Side-chain substitutions in a minibinder against an Asp23/Gls24 family protein

The target was an Asp23/Gls24 family envelope stress response protein from Lachnospiraceae.

Target sequence: MDTIKIANEVVAVIAALAAMEVDGVKSMAGNITNEMIQKLSKKSLSKGVRVDVNEGRVSVVLMLNIDYNASIPKVSENVQNRVKNAIESMTDLCVLEVVVKVAGVSVA

Starting binder sequence: DIEEKVMLTLIEFIAELPNRDGKASGTILEQFEQVLPPNVVDVFKEILKNPSISSKKIAKALKKLSKKDRKILLRPLVKYLIKNN

Predicted complex (target, then binder):
Amino acid sequence: MDTIKIANEVVAVIAALAAMEVDGVKSMAGNITNEMIQKLSKKSLSKGVRVDVNEGRVSVVLMLNIDYNASIPKVSENVQNRVKNAIESMTDLCVLEVVVKVAGVSVA
Amino acid sequence: DIEEKVMLTLIEFIAELPNRDGKASGTILEQFEQVLPPNVVDVFKEILKNPSISSKKIAKALKKLSKKDRKILLRPLVKYLIKNN
Repeated sequence: MDTIKIANEVVAVIAALAAMEVDGVKSMAGNITNEMIQKLSKKSLSKGVRVDVNEGRVSVVLMLNIDYNASIPKVSENVQNRVKNAIESMTDLCVLEVVVKVAGVSVA
Repeated sequence: DIEEKVMLTLIEFIAELPNRDGKASGTILEQFEQVLPPNVVDVFKEILKNPSISSKKIAKALKKLSKKDRKILLRPLVKYLIKNN
């Protein structure tokens, strides 16, 4: 039953919080908010972020809701950079890739 | 700030883990005592001593520390979680 590594959960929290700080990101898939992340709503995180940590290397997939006025390519690049920087600054892990998938586009 | 949010989340996570049976807790405290100031370690000990501690009480305990002292806890905490799991 404990098939999920703790390292995956640590990285998922970092990735989710970093992505939510990027302009143009409305929410994560599953309507995950900063308050839900901080309240240890760990089950909800799997709807918006998937992480693989293997041999000190990290791959992240984020499912995000983006503002309809935002440039999806620009927001995606900013998310990739912010998430990579956050993970690598807080951990000793190497981020191989950050994949951003657009789950939806939101009207303000 | 993101670092403090991460720290709070991870401390609550550690407090809820099944490995709180004393051996895992003792290992993290030994590592922390080698790299962290005694006042920071003492607050962390208080948190781990109470396995049912609420997130509000964790945040209250951490507020006993300066911002600087709270931030130095993040890196050892993350290393412990990743290294031991």

All structures and binding effects described here are computed predictions that only experiments could confirm.

1. K5L/V6N/V78I/I82M was predicted to weaken binding greatly, and the starting binder remained the best design so far. The variant had no reliable pose. Binder Val6 had rested against target Ile14 and Met90, and binder Ile82 against target Ala7, Val10, Thr91 and Leu93. A polar asparagine probably suited the first of these greasy patches poorly, although any of the substitutions could have contributed.

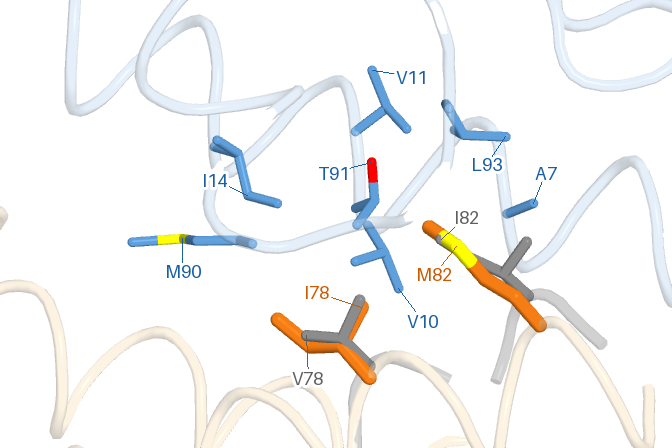
I82M and V78I are shown near target Val10, Thr91 and Leu93, with old side chains gray, new ones orange and target residues blue. The close-ups each come from a single predicted structure, whose polar contacts are dashed; the text follows the consensus of the predictions, so the two can differ.

2. The E3R/E12D/L74F/V78I variant roughly kept its predicted affinity and was not adopted. Binder residues 3 and 74 still lay against target Met90, while binder Ile78 reached target Val10 as well as Thr91. Its tolerance here suggested that V78I alone had not caused the loss in step 1.

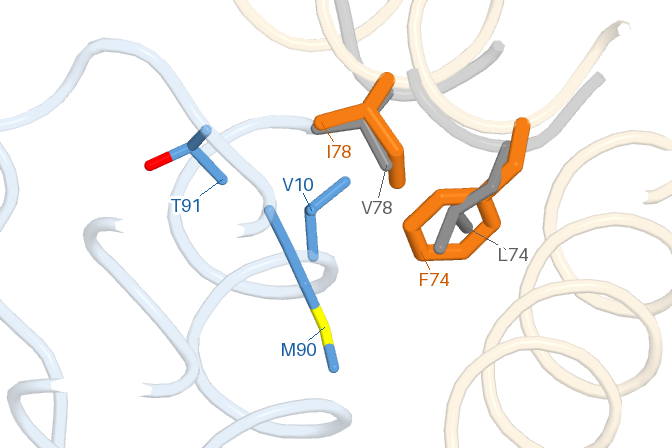
V78I and L74F are shown with target Val10, Met90 and Thr91.

3. For the I2A/E16Q/K79F/I82Q variant, predicted affinity fell far below that of the best design so far, and no dependable pose emerged. Binder Ile2 had covered target Leu17, Ala18 and Met90. Shortening it while making binder residue 82 polar may have loosened hydrophobic packing on both the first and fifth helices.

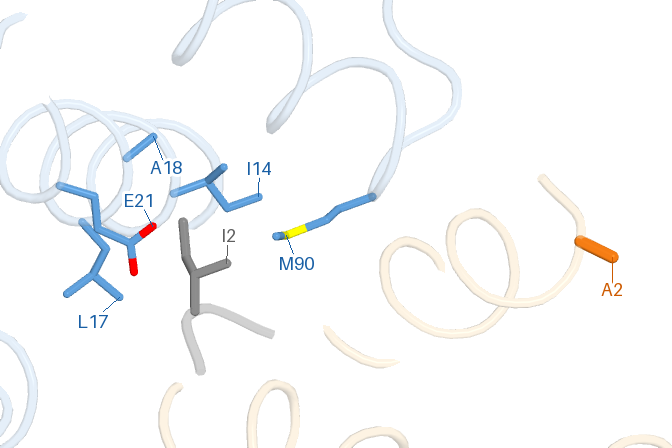
I2A is shown near target Leu17, Ala18 and Met90, with the variant laid onto the earlier pose.

4. The E3L/K5V/L10E/F13L form was predicted to perform much worse than the best design so far, and its placement was uncertain. Binder Leu10 and Phe13 had contacted target Val10 and Ile6, respectively. Glutamate at position 10 was a plausible cause, since burying a charge against a valine costs hydration without supplying a partner.

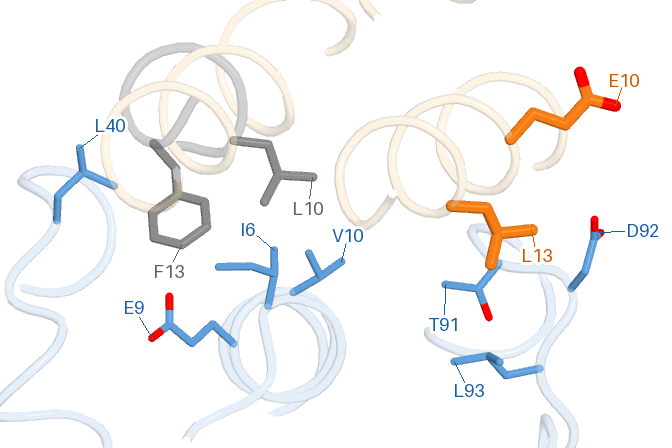
F13L and L10E are shown near target Ile6 and Val10, with the variant laid onto the earlier pose.

5. V6L/F13L/L74F/R75L sharply weakened predicted binding and left no credible pose. Binder Arg75 had formed a salt bridge with target Asp92 and a hydrogen bond to the backbone of target Ser89, neither of which a leucine side chain can make. L74F, tolerated in step 2, was a less likely cause.

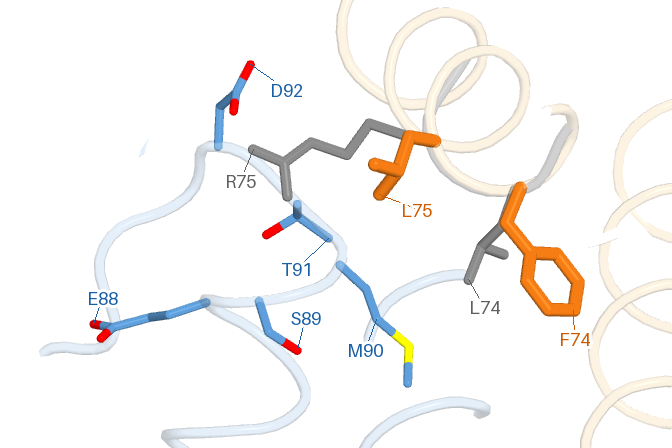
R75L and L74F are shown near target Ser89, Met90 and Asp92, with the variant laid onto the earlier pose.

6. The T9V/E12Q/A24Q/K64R variant gained predicted affinity and became the best design so far. Binder Val9 retained the threonine's contacts with target Val13 and Leu40 and added Gln38. Exchanging a hydroxyl for a methyl group plausibly suited these largely nonpolar neighbors, though the effect was not isolated. Binder Gln12 only grazed target Gln38, as the glutamate had, and binder residues 24 and 64 made no lasting contact.

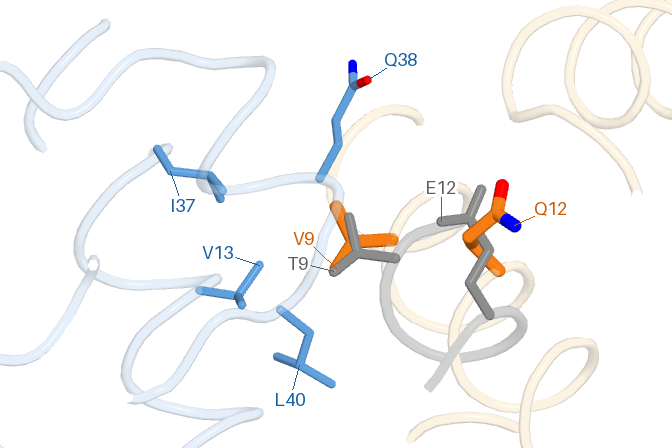
T9V and E12Q are shown with target Val13, Gln38 and Leu40.

7. For the D1E/V6A/R75Y/N85K variant, predicted affinity dropped steeply, with no trustworthy pose. In the best design so far, binder Arg75 bonded to the backbone of target Ser89, Met90 and Thr91 and paired with Asp92. Tyrosine lacks the charge and multiple donors for that role, and alanine at binder position 6 offered less surface to target Ile14 and Met90.

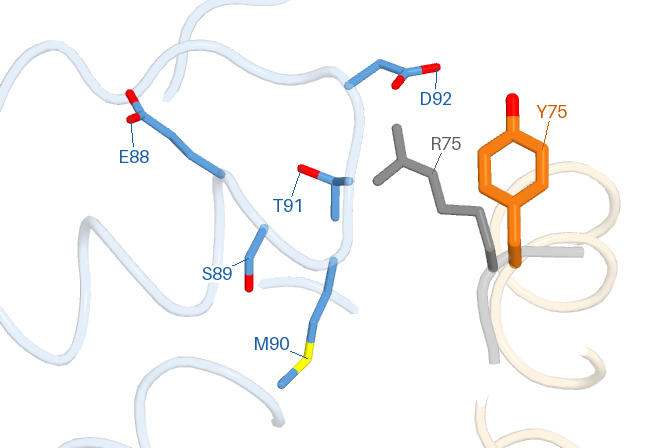
R75Y is shown near target Ser89, Thr91 and Asp92, with the variant laid onto the earlier pose.

8. In the model, the V6I/V9Y/F13V/S55H form performed worse than the best design so far. Binder Ile6 kept the valine's partners, Tyr9 formed a hydrogen bond to target Glu9, and His55 settled against target Gln38. However, shrinking binder residue 13 removed its contact with target Ile6, and binder Glu3 left target Met90. The lost packing may have outweighed the new bond.

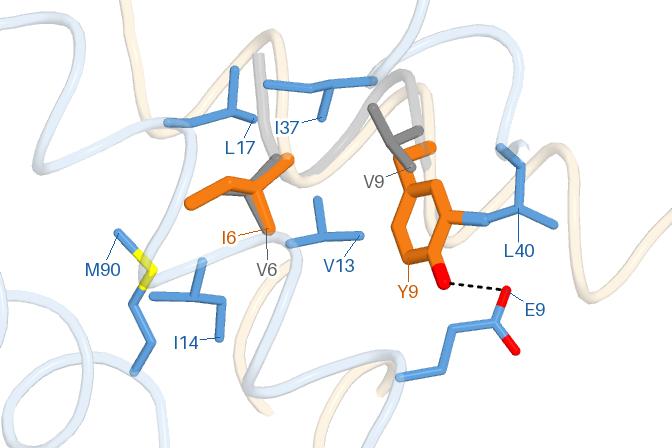
V9Y and V6I are shown with target Glu9, Val13, Ile14 and Met90.

9. S55A/R75Y/I82Q/N85D weakened predicted binding and shifted the pose. Binder Tyr75 held no stable contact in place of the arginine's network. Binder Gln82 left target Ala7, Val10 and Thr91 for Ile6, while binder Asp85 lost target Ile6 and merely brushed the like-charged Glu9. The fifth helix appeared to have lost its anchors, and new packing of binder Ala55 on target Gln38 did not compensate.

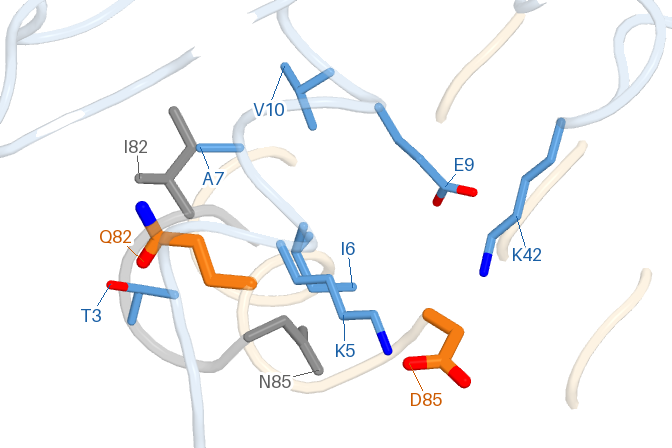
I82Q and N85D are shown with target Ile6, Ala7, Glu9 and Val10.

10. The I2P/K5E/F13N/L81I variant lost much of its predicted affinity and could not be placed reliably. Binder Lys5 had formed a salt bridge with target Glu21, which a glutamate would instead repel. Proline at binder position 2 and asparagine at 13 also offered less nonpolar surface than the residues they replaced.

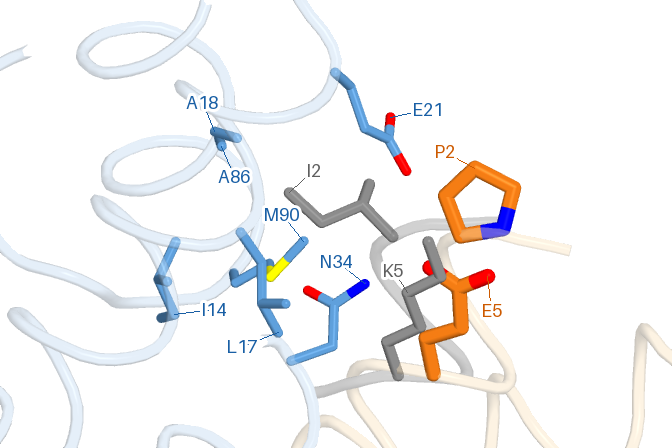
I2P and K5E are shown near target Leu17, Ala18 and Glu21, with the variant laid onto the earlier pose.

11. For the Q12K/L74R/L81Q/N85Y variant, predicted affinity fell markedly, and the pose was unresolved. Binder Leu74 had lain against target Met90, and binder Leu81 against target Ile6 and Val10. Bringing charged or polar groups to both nonpolar sites was probably unfavorable.

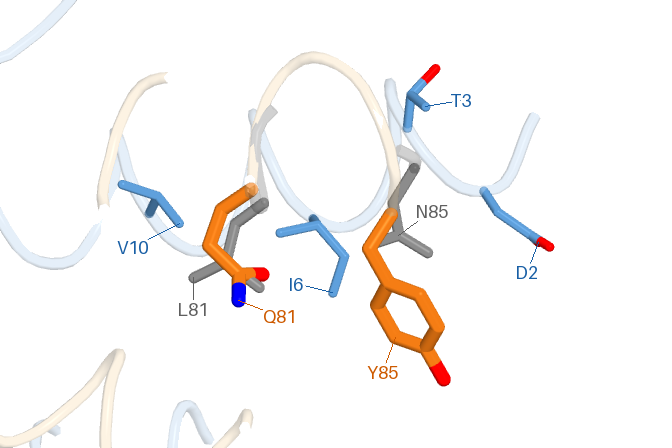
L81Q and N85Y are shown with target Asp2, Ile6 and Val10.

12. The V9I/L10M/R75F/L81N form was expected to perform far worse than the best design so far and had no convincing pose. The changes at binder positions 9 and 10 were conservative. Likelier causes were the loss of binder Arg75, with its bonds to the target backbone and Asp92, and the polar Asn81 where leucine had met target Ile6 and Val10.

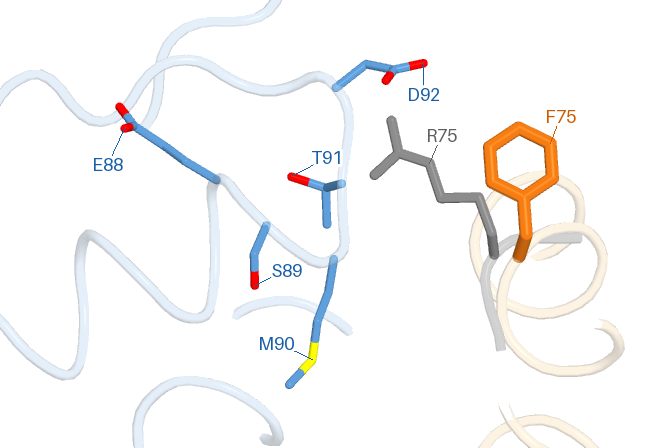
R75F is shown near target Ser89, Thr91 and Asp92, with the variant laid onto the earlier pose.

13. E3T/F13M/E16D/S55D had little effect on predicted binding and was not carried forward. Binder Met13 exchanged the phenylalanine's partners, target Ile6 and Leu40, for Glu9 and Lys42. Binder Thr3 loosened its contact with target Met90, Asp55 only skimmed target Lys39, and Asp16 made no steady contact. These changes may have been individually minor or may have offset one another.

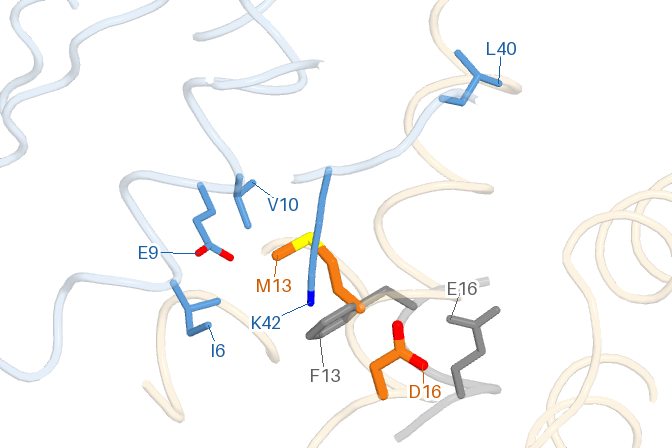
F13M and E16D are shown with target Ile6, Glu9, Leu40 and Lys42.

14. The I2M/S55N/L74I/L81F variant suffered a large loss of predicted affinity, although it retained a pose. Binder Met2 traded target Met90 for Glu21, Phe81 lost target Val10, and Lys5 lost its salt bridge to target Glu21. Yet binder Ile74 still met target Met90, and binder Glu16 gained a salt bridge to target Lys42, so the contacts did not fully explain the size of the decline.

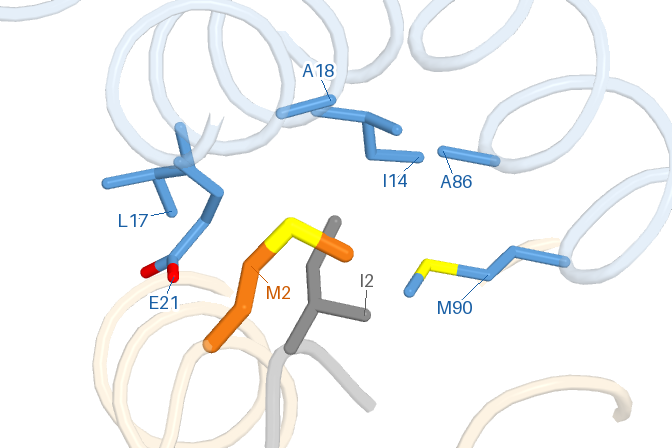
I2M is shown with target Leu17, Ala18, Glu21 and Met90.

15. For the I2N/E3Y/V9Y/V78R variant, predicted affinity fell sharply, and no pose could be trusted. Asparagine replaced the binder isoleucine that had covered target Leu17, Ala18 and Met90. Tyrosine and arginine, both bulky, replaced small binder valines facing target Val13 and Thr91, respectively. Added polarity and crowding were both plausible causes.

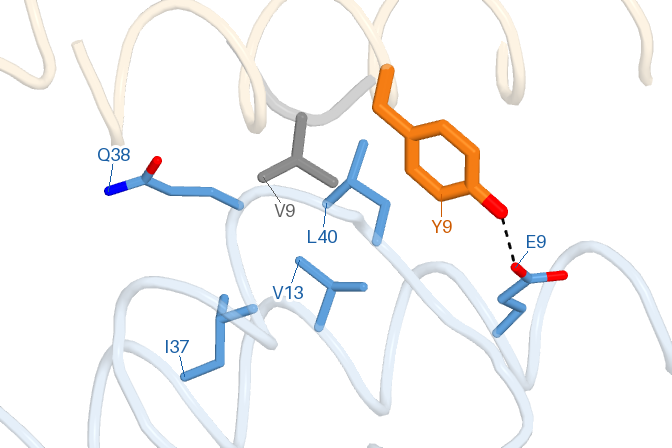
V9Y is shown with target Glu9, Val13 and Leu40.

16. The E3T/L8I/F13M/L74V form was predicted to outperform the best design so far and replaced it. Binder Ile8 contacted target Leu40, which the leucine had not, and binder Val74 preserved the contact with target Met90. Binder Lys5 also reached target Leu40 but lost its salt bridge. Thr3 and Met13 behaved as in step 13, so the advantage over that variant presumably came from L8I, L74V or the retention of binder Glu16 and Ser55.

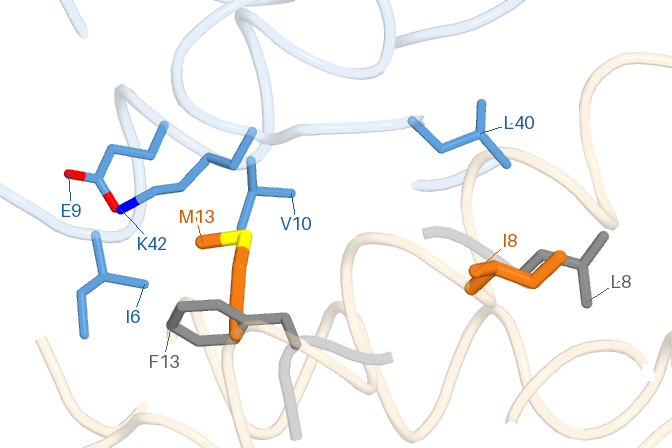
F13M and L8I are shown with target Glu9, Leu40 and Lys42.

17. K5E/V6L/M13F/I82H greatly weakened predicted binding, leaving the pose undetermined. Binder Lys5 had lain along target Leu17 and Leu40, near the acidic Glu21. Charge reversal there, extra bulk against target Ile14 and Met90, or a polar histidine beside target Ala7 could each have hurt. Phe13 was less suspect, having served in earlier designs.

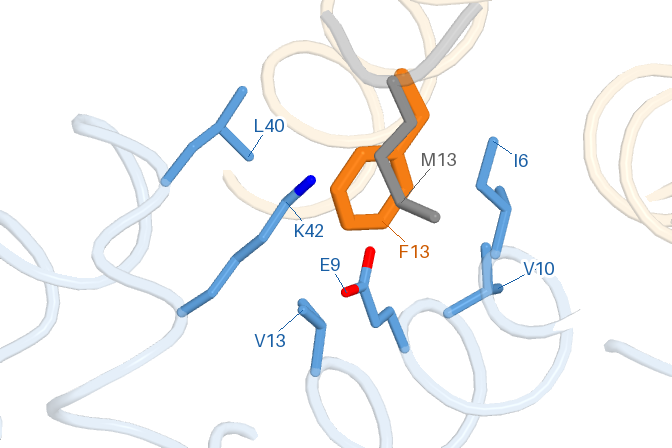
M13F is shown with target Ile6, Glu9 and Lys42.

18. The I2L/Q31L/Q34K/V78A variant gained predicted affinity and was adopted. Binder Leu2 still covered target Leu17, Ala18 and Met90 but no longer touched Glu21, which regained its salt bridge with binder Lys5. Binder Ala78 touched the target only lightly, while Met13 reached target Val10 and Arg75 added a bond to the backbone of target Glu88. The smaller alanine may have let the surfaces settle together, but no variant tested it alone. Binder residues 31 and 34 made no lasting contact.

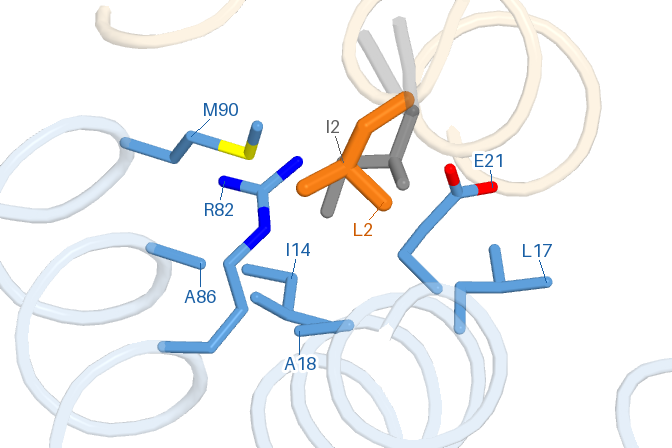
I2L is shown with target Leu17, Ala18, Glu21 and Met90.

The design from step 18 was the best overall, combining the substitutions of steps 6, 16 and 18. It had a confidently modelled interface and was predicted to bind far better than the starting binder.

Final binder sequence: DLTEKVMIVLIQMIAELPNRDGKQSGTILELFEKVLPPNVVDVFKEILKNPSISSKKIAKALKRLSKKDRKILVRPLAKYLIKNN

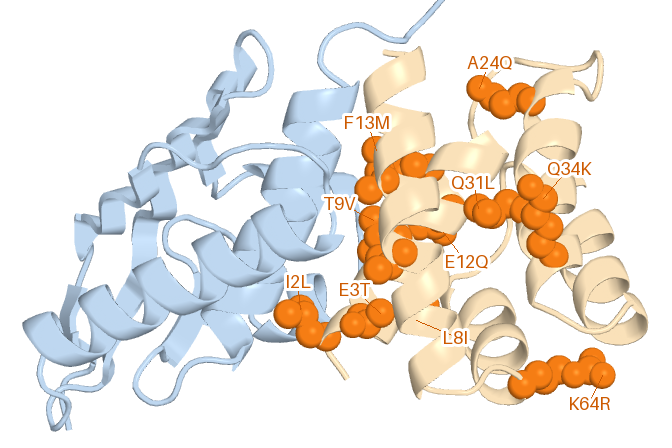
The final complex is shown with the target pale blue, the binder pale orange and side chains that differ from the start as orange spheres.

Because substitutions were always made in groups, preferences at single positions remain inferences. The predictions favored aliphatic side chains on the binder's first and fifth helices: leucine at 2 and valine at 6 and 74 around target Met90, isoleucine at 8 and valine at 9 against target Leu40, and Leu10, Leu81 and Ile82 around target Val10. Flexible methionine was accommodated at binder position 13, and alanine sufficed at 78.

They also favored complementary polar groups around this patch. Binder Arg75 bonded to the target backbone at Glu88, Ser89 and Thr91 and, with binder Lys79, paired with target Asp92. Binder Lys5 paired with target Glu21, binder Glu16 paired with target Lys42, and binder Ser55 bonded to the backbone of target Lys39.

The predictions argued against polar or charged replacements at binder positions 2, 10, 74, 81 and 82, and against tyrosine at 9 or arginine at 78. Every variant that replaced binder Lys5, Val6, Arg75, Leu81 or Ile82 was predicted to bind less well, so these residues appeared the safest to preserve.